# Designing a minibinder against a bacterial glutaredoxin family protein

The target is a bacterial protein of the glutaredoxin family. Its binding site combines hydrophobic side chains with an acidic loop and several other charged or polar residues. The binder is a helical minibinder of 93 residues. Every complex described here is a computed model, and every outcome is a prediction drawn from such models, not a measurement.

Target sequence: MSQDGPAADPPPRVTLVGREHCHLCDDARAVVAAVCADVDETWEEVDVDADPDLRARWSEEVPVTLVDGRQHDFWRVDPTRLRSALSAPRRERPPGAPGGDSTPRP

Starting design: SRRRRKKAILRAKLNALKKTYEKDSEKAKKLLLEVAESLKDLLLSSAESEEDKEEAEVEIEKIFGFVKDIVKKLYPEYIIMFIRFVEKKLAEN

Computed backbone of the complex, before any changes:
């Protein structure tokens, strides 16, 4: 059975601001992937080093987990807190929030 | 000033940690805790309103939780990230 979705889906609710070769980021990816799969949300990852503004903002706090473009957790992510945040209605991303141009992950 | 003194103390402990963490794991664990305590003092002294104090206390809780995890494992990437985080806080305060 194929998965179908509209072409103009909103951006993923969860954005992980991370870095390659990062053990904390690997741990956070696993939590984000599992929670998002459970609640049928997509998520995306942004490389903190790809943008000087992101680097200045978050390089020392990666991985940063954003929900609807707003900082939810840093360094670690609690699956219960993330699930609870995703149970709330979607909010519009603040201006300048990272993401939206990355490939969503199931 | 008291803040300038707190920054100098924190900087000295941070420098000791930077020189030690790859060489002496027991001293590194002790210094990690000392840096965290010194950073706590700086962040609380910088809080001016009740709202600022509440925000600082949340951040301090995350800092000590992270340091507790580092003390268990002493992964170099965690220690380096913590060092850089403290350097950023020194520059901001």
């Amino acid at each position: 059975m194929s998965q179908d979705g509209p072409a103009a889906d909103p951006p993923p609710r969860v954005t992980l601001v991370g870095r390659e070769h990062c053990h904390l980021c690997d741990d956070a990816r696993a939590v984000v992937a599992a929670v998002c799969a459970d609640v049928d949300e997509t998520w995306e990852e942004v490389d903190v080093d790809a943008d000087p503004d992101l680097r200045a903002r978050w390089s020392e706090e990666v991985p940063v987990t954003l929900v609807d473009g707003r900082q939810h957790d840093f360094w670690r992510v609690d699956p219960t807190r993330l699930r609870s945040a995703l149970s709330a209605p979607r909010r519009e991303r603040p201006p300048g929030a990272p993401g939206g141009d990355s490939t969503p992950r199931p | 000033s008291r803040r300038r003194r707190k920054k100098a103390i924190l900087r000295a402990k941070l420098n000791a940690l930077k020189k030690t963490y790859e060489k002496d794991s027991e001293k590194a664990k002790k210094l990690l805790l000392e840096v965290a305590e010194s950073l706590k003092d700086l962040l609380l002294s910088s809080a001016e309103s009740e709202e600022d104090k509440e925000e600082a206390e949340v951040e301090i809780e995350k800092i000590f939780g992270f340091v507790k995890d580092i003390v268990k494992k002493l992964y170099p990437e965690y220690i380096i990230m913590f060092i850089r985080f403290v350097e950023k806080k020194l520059a901001e305060n």

The starting design meets the site with its third and fourth helices. They cover the target's Leu24, Val62, Phe74 and Trp75 and reach its more polar His23, Glu60, Glu61, Asp73 and Arg76. Each trial alters the best design so far, initially the starting design, and is compared with it.

Trial 1. Changing methionine 81 to asparagine and phenylalanine 85 to methionine, both in helix 4, gives a design predicted to bind much more weakly. The binder's Met81 ordinarily rests against the target's Leu24, Glu60 and Val62, and its Phe85 against Glu60, Glu61 and Trp75. The variant has no reliable placement on the target. Lost hydrophobic packing is a plausible cause, but this trial cannot separate the two changes.

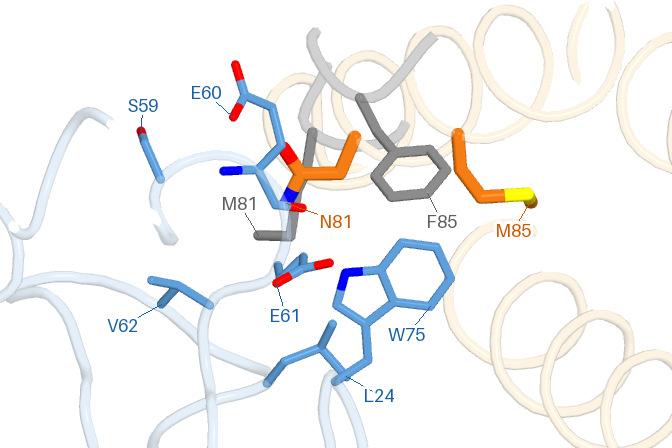
Methionine 81 to asparagine and phenylalanine 85 to methionine, with old side chains gray, new ones orange, and the target's Leu24, Glu60, Glu61, Val62 and Trp75 blue. Dashes in these pictures mark polar contacts in a single prediction; the discussion ignores those that don't recur across predictions.

Trial 2. In helix 3, lysine 62 changes to glutamine and phenylalanine 66 to leucine. Predicted binding is about the same, and neither change is kept. Gln62 gives up the salt bridge to the target's Asp73 but lies against its Phe74 and Trp75. Leu66 touches the target's Leu24 and Trp75 as phenylalanine does, suggesting that a hydrophobic side chain can serve here without being aromatic.

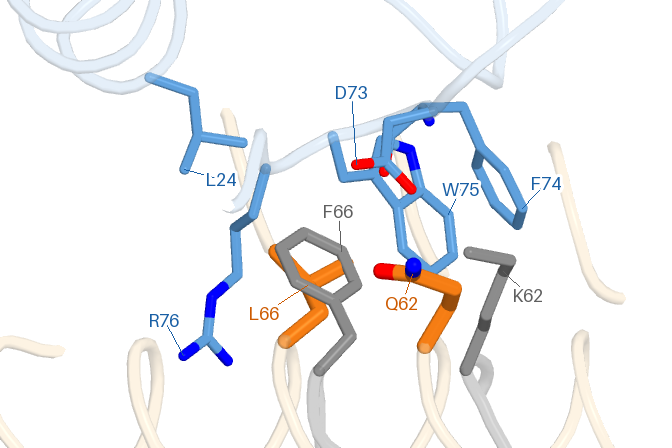
Lysine 62 to glutamine and phenylalanine 66 to leucine, beside the target's Leu24, Asp73, Phe74 and Trp75.

Trial 3. With phenylalanine 85 to methionine as its only change, the design is predicted to bind much more weakly. A flexible chain replaces the ring that meets the target's Glu60, Glu61 and Trp75, and no dependable complex emerges. Methionine is also hydrophobic, so that property alone appears insufficient at this position.

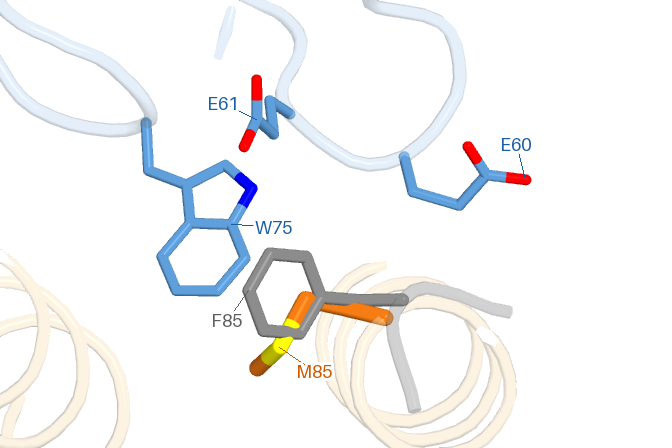
Phenylalanine 85 to methionine, with the target's Glu60, Glu61 and Trp75.

Trial 4. Shortening isoleucine 63 to valine in helix 3 leaves predicted binding essentially unchanged. Both branched side chains reach the target's Trp75, so the extra carbon of isoleucine seems to add little. Elsewhere, the binder's Phe85 loses contact with the target's Glu60. Isoleucine stays.

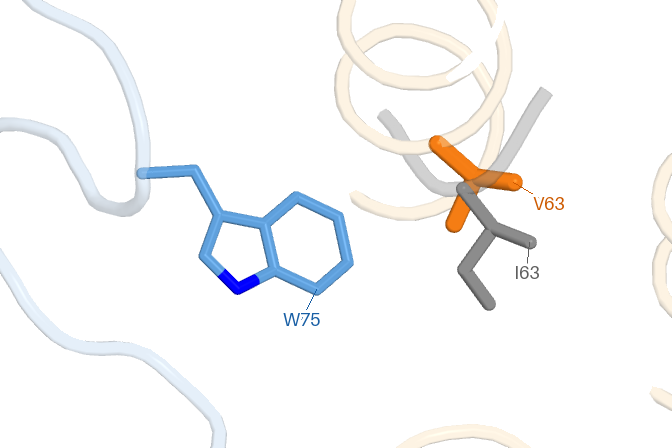
Isoleucine 63 to valine, next to the target's Trp75.

Trial 5. Lysine 62 changes to phenylalanine, and the binder is predicted to bind much more weakly. Lysine pairs its charge with the target's Asp73 while lying along Phe74. The variant cannot be placed with confidence. Since glutamine is tolerated in trial 2, the rigid, nonpolar ring is a likelier problem than loss of charge alone.

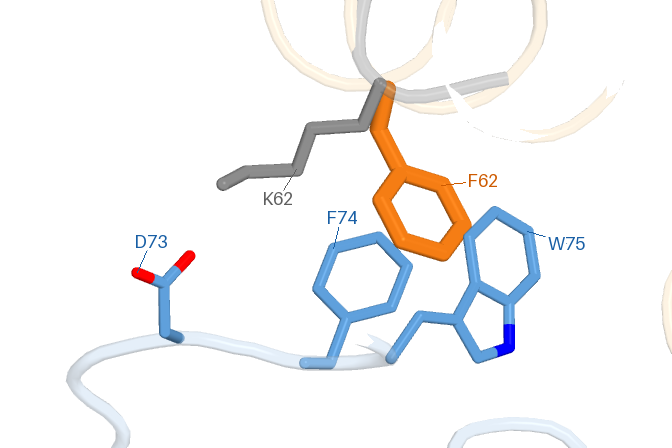
Lysine 62 to phenylalanine, laid onto the earlier design's pose beside the target's Asp73, Phe74 and Trp75.

Trial 6. Aspartate 69 to tyrosine, in helix 3, is combined with phenylalanine 85 to asparagine. The result is predicted to bind more weakly. These changes remove the acid that pairs with the target's Arg76 and the ring that meets its Trp75 and acidic loop. Without a trustworthy model of the complex, their separate effects remain unknown.

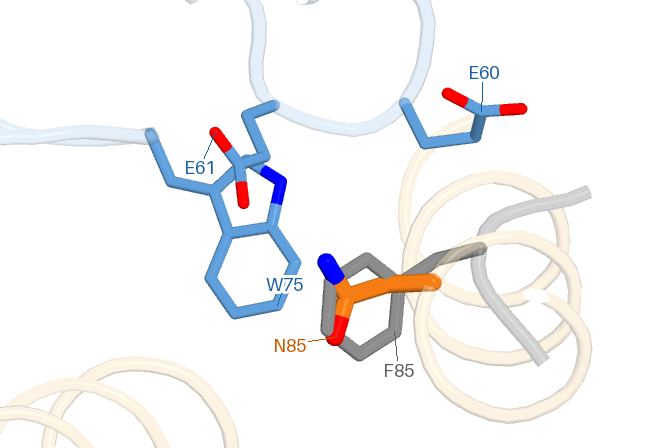
Phenylalanine 85 to asparagine, with the target's Glu60, Glu61 and Trp75.

Trial 7. Changing isoleucine 63 to tyrosine and arginine 84 to asparagine weakens predicted binding. The binder's Ile63 sits against the target's Trp75, whereas its Arg84, in helix 4, only grazes the target's Glu60. Tyrosine may be too bulky for a place that accepts isoleucine and valine, but the variant's position is uncertain and the second change could contribute.

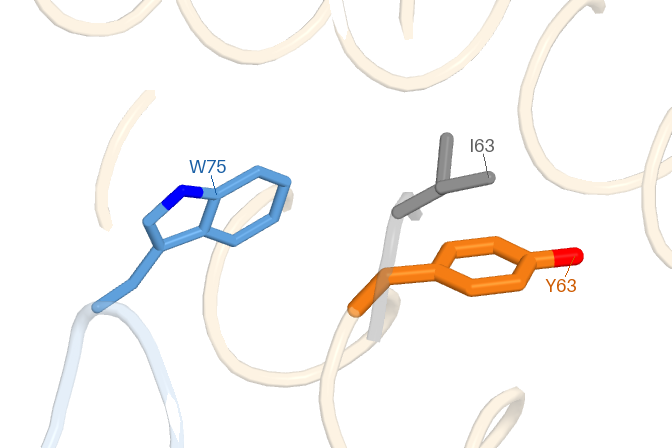
Isoleucine 63 to tyrosine, beside the target's Trp75.

Trial 8. A design carrying lysine 62 to glycine and lysine 88 to histidine is predicted to bind much more weakly. In helix 4, Lys88 forms a salt bridge with the target's Glu60 and hydrogen bonds to the backbone of its Ala56 and Arg57. Histidine is shorter and mostly neutral, while glycine offers the target's Asp73 and Phe74 no side chain and can destabilize a helix. Either change could explain why no convincing complex is found.

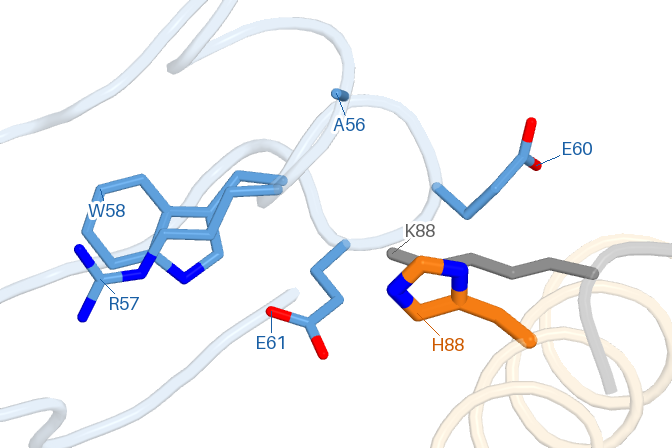
Lysine 88 to histidine, near the target's Ala56, Arg57, Glu60 and Glu61.

Trial 9. Lysine 62 changes to histidine and tyrosine 78 to lysine, and the design is predicted to bind more weakly. Tyr78, in helix 4, normally leans on the target's Leu24. The variant puts a charge at that hydrophobic contact and probably forfeits the salt bridge to the target's Asp73, although its model is too uncertain to show new contacts.

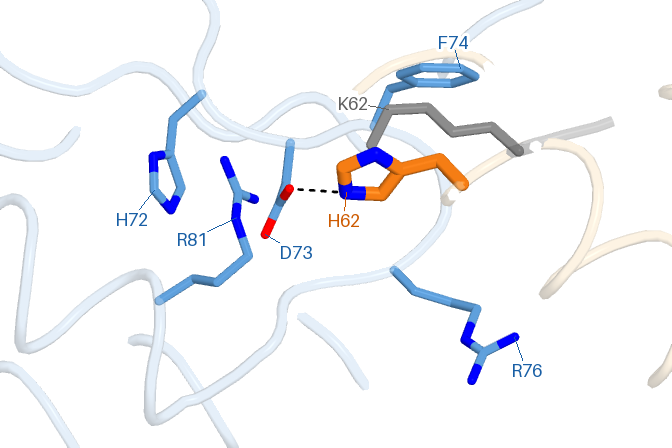
Lysine 62 to histidine, with the target's His72, Asp73, Phe74, Arg76 and Arg81.

Trial 10. The single change of methionine 81 to glycine weakens predicted binding. It removes the side chain that spans the target's Leu24, Glu60 and Val62, and the binder no longer settles into a clear position. Both the lost packing and a more flexible helix 4 could be responsible.

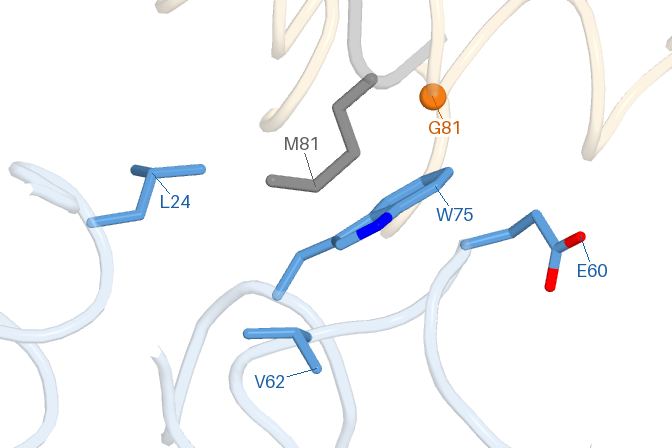
Methionine 81 to glycine, among the target's Leu24, Glu60, Val62 and Trp75.

Trial 11. Glutamate 77 to arginine and phenylalanine 85 to valine, both in helix 4, yield a design predicted to bind more weakly. The first reverses a charge beside the target's His23. The second replaces the ring at the target's Trp75 with a small, branched side chain less suited to helices. The complex is poorly defined, and neither change can be singled out.

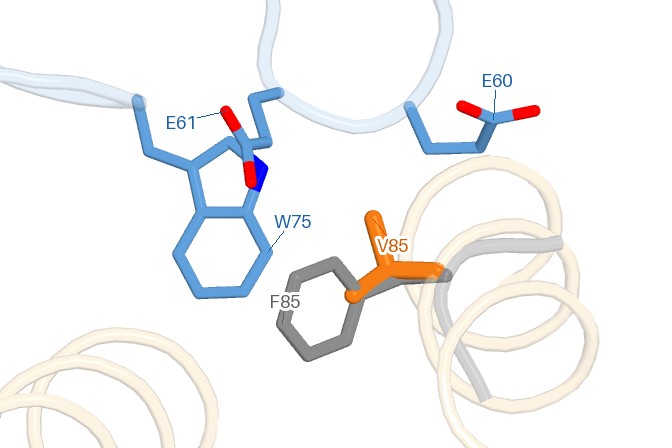
Phenylalanine 85 to valine, laid onto the earlier design's pose beside the target's Glu60, Glu61 and Trp75.

Trial 12. When isoleucine 63 to valine accompanies phenylalanine 66 to aspartate, the design is predicted to bind much more weakly. Valine alone makes little difference in trial 4, which points to the aspartate. No reliable arrangement is found, but position 66 normally faces the target's Leu24 and Trp75, where burying an unpaired charge would probably be costly.

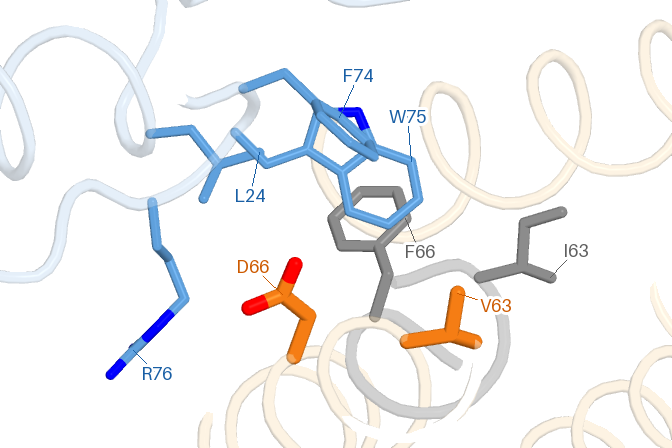
Phenylalanine 66 to aspartate and isoleucine 63 to valine, with the target's Leu24, Phe74, Trp75 and Arg76.

Trial 13. Changing glutamate 77 to serine makes no appreciable difference to predicted binding. Glutamate touches the target's His23, while the shorter serine makes no lasting contact, so that interaction appears dispensable. The starting design remains the best design so far.

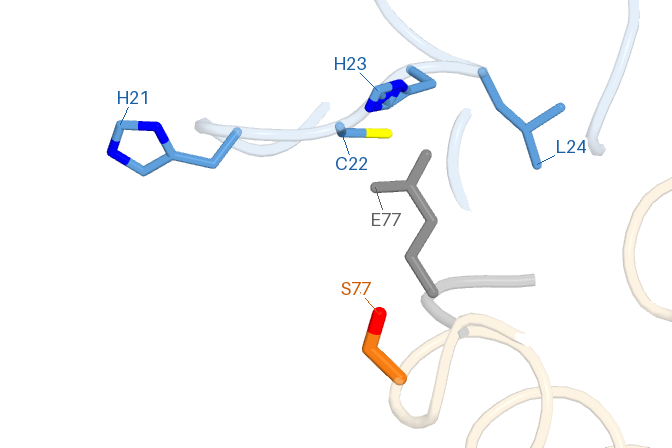
Glutamate 77 to serine, near the target's His21, Cys22, His23 and Leu24.

Trial 14. Lysine 27 changes to arginine in helix 2, and tyrosine 75 to arginine in the loop before helix 4. This design is predicted to bind more tightly, and both changes are carried forward. Neither original residue contacts the target consistently, nor does Arg27, and Arg75 only brushes the target's His23. Elsewhere, the binder's Glu59 and Lys62 gain packing against the target's Phe74 and Asp73, respectively, while its Ile63 loses Trp75 and its Phe85 loses Glu60. These shifts do not clearly explain the gain.

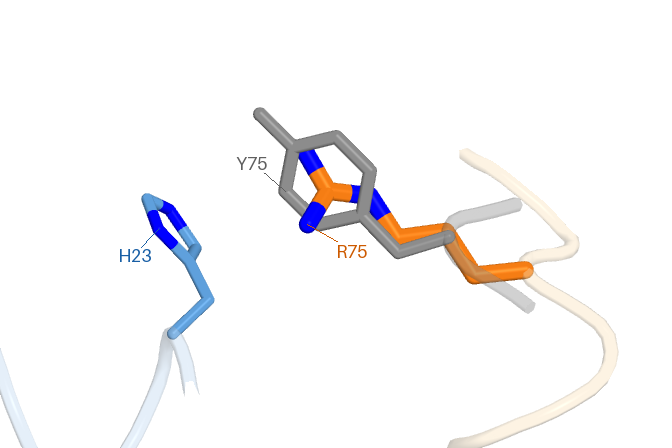
Tyrosine 75 to arginine, beside the target's His23.

Trial 15. With aspartate 69 to tyrosine and phenylalanine 85 to serine, predicted binding is about level with the best design so far, and the pair is not kept. Tyr69 trades the salt bridge with the target's Arg76 for packing against Arg76 and Leu24. Ser85 forms a hydrogen bond to the target's Glu61 and still touches Trp75, which the binder's Phe82 now also reaches. These contacts may compensate for the missing ring, so position 85 need not be aromatic in every setting.

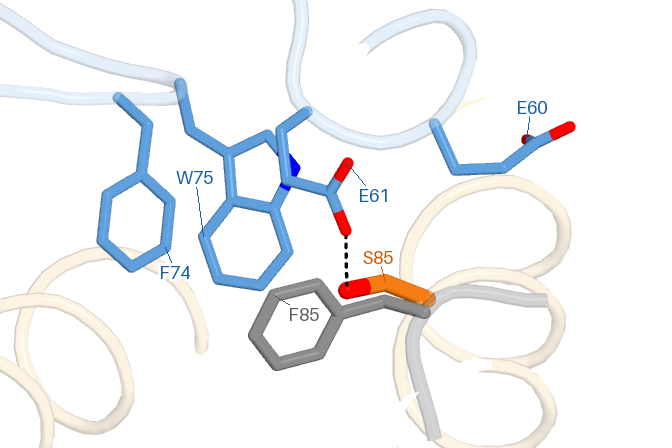
Phenylalanine 85 to serine, with the target's Glu60, Glu61, Phe74 and Trp75.

Trial 16. Changing aspartate 69 to isoleucine and tyrosine 78 to aspartate gives a design predicted to bind much more tightly. Ile69 lies against the target's Arg76 in place of the salt bridge. Asp78 gives up tyrosine's contact with the target's Leu24 to touch His23 and form a hydrogen bond with it. The binder's Arg75 also settles against that histidine, and its Ile63 regains the target's Trp75. A polar partner for histidine and a nonpolar surface for arginine's long side chain may both help, though neither is tested alone. Both changes are kept.

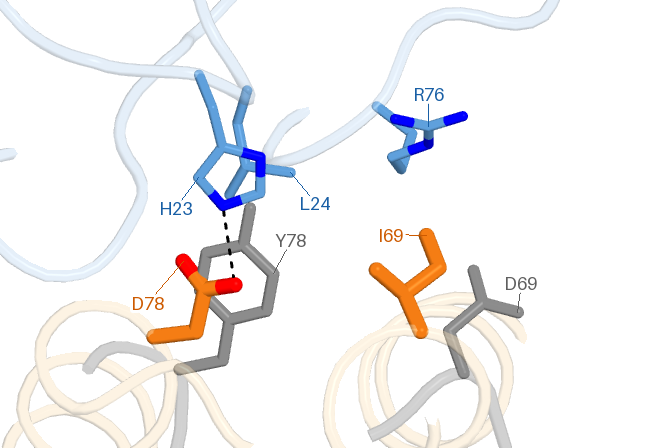
Tyrosine 78 to aspartate and aspartate 69 to isoleucine, with the target's His23, Leu24 and Arg76.

Trial 17. Valine 58 changes to phenylalanine in helix 3, and the binder is predicted to bind more tightly. Valine makes no sustained contact, but the larger ring reaches the target's Asp73, Phe74 and Arg81, probably helping by extending the covered surface. The binder's Lys62 gains contact with the target's Trp75 and no longer sits near the like charge of Arg81. The binder's Arg75 adds a hydrogen bond to the target's His23. This becomes the best design so far.

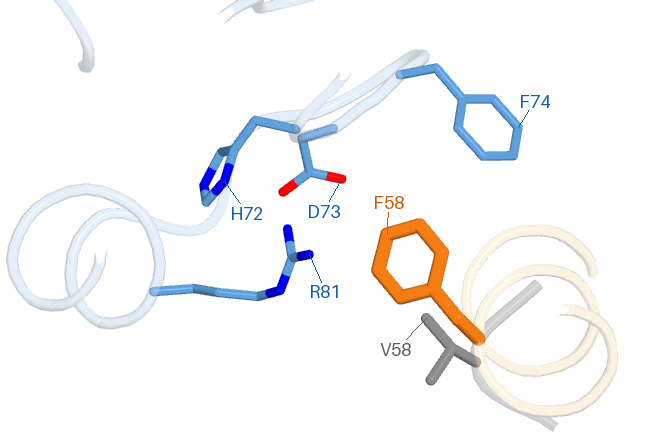
Valine 58 to phenylalanine, beside the target's His72, Asp73, Phe74 and Arg81.

Trial 18. Aspartate 78 to isoleucine is paired with phenylalanine 85 to methionine, and the design is predicted to bind much more weakly. Isoleucine cannot supply the hydrogen bond to the target's His23, and methionine lacks the ring that meets its Glu61, Phe74 and Trp75. The variant has no well-defined placement. Trial 3 suggests that methionine could account for the loss by itself, leaving the effect of isoleucine unresolved. Neither change is kept.

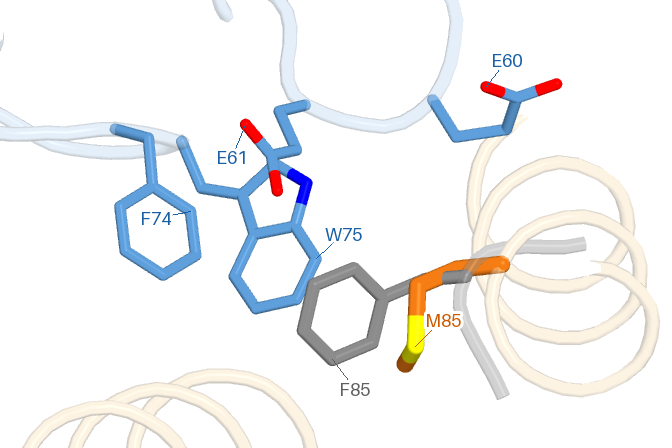
Phenylalanine 85 to methionine, with the target's Glu60, Glu61, Phe74 and Trp75.

The best design overall is that of trial 17, which differs from the start by carrying Arg27, Phe58, Ile69, Arg75 and Asp78. It is predicted to bind much more tightly than the starting design, and its interface is modelled with confidence.

Final design: SRRRRKKAILRAKLNALKKTYEKDSERAKKLLLEVAESLKDLLLSSAESEEDKEEAEFEIEKIFGFVKIIVKKLRPEDIIMFIRFVEKKLAEN

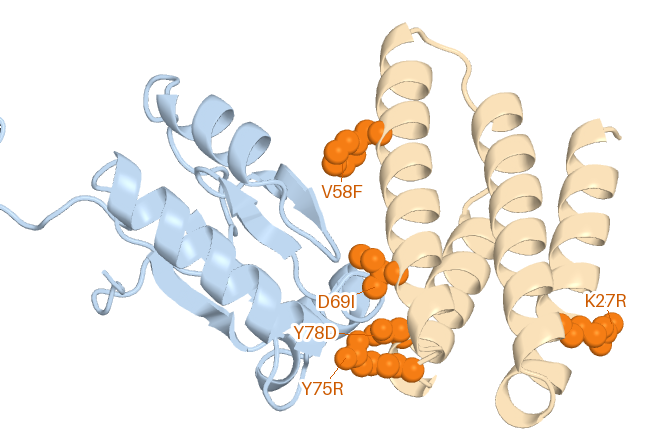
The whole final complex, with the target pale blue, the binder pale orange and the side chains that differ from the start as orange spheres.

Against this target, the predictions favor a hydrophobic center built around its Trp75 and formed by the binder's Ile63, Phe66, Met81 and Phe85. Valine is tolerated at 63, as is leucine at 66 alongside glutamine at 62. Phenylalanine is the best-supported choice at 85, although serine holds level in one design that also has tyrosine at 69. Phenylalanine at 58 extends the packing to the target's Asp73, Phe74 and Arg81.

Around this center, the favored design matches the target's polar groups. The binder's Lys62 pairs with the target's Asp73 and forms hydrogen bonds to the backbone of Phe74 and Arg76, while its Lys88 engages the target's Glu60 and the backbone of Arg57. The binder's Arg75 and Asp78 both form hydrogen bonds to the target's His23, and its Ile69 rests on Arg76, though each of these three enters as part of a paired change. The predictions argue against aspartate at binder position 66, phenylalanine at 62, glycine at 81 and methionine at 85, and less certainly against a bulky ring at 63.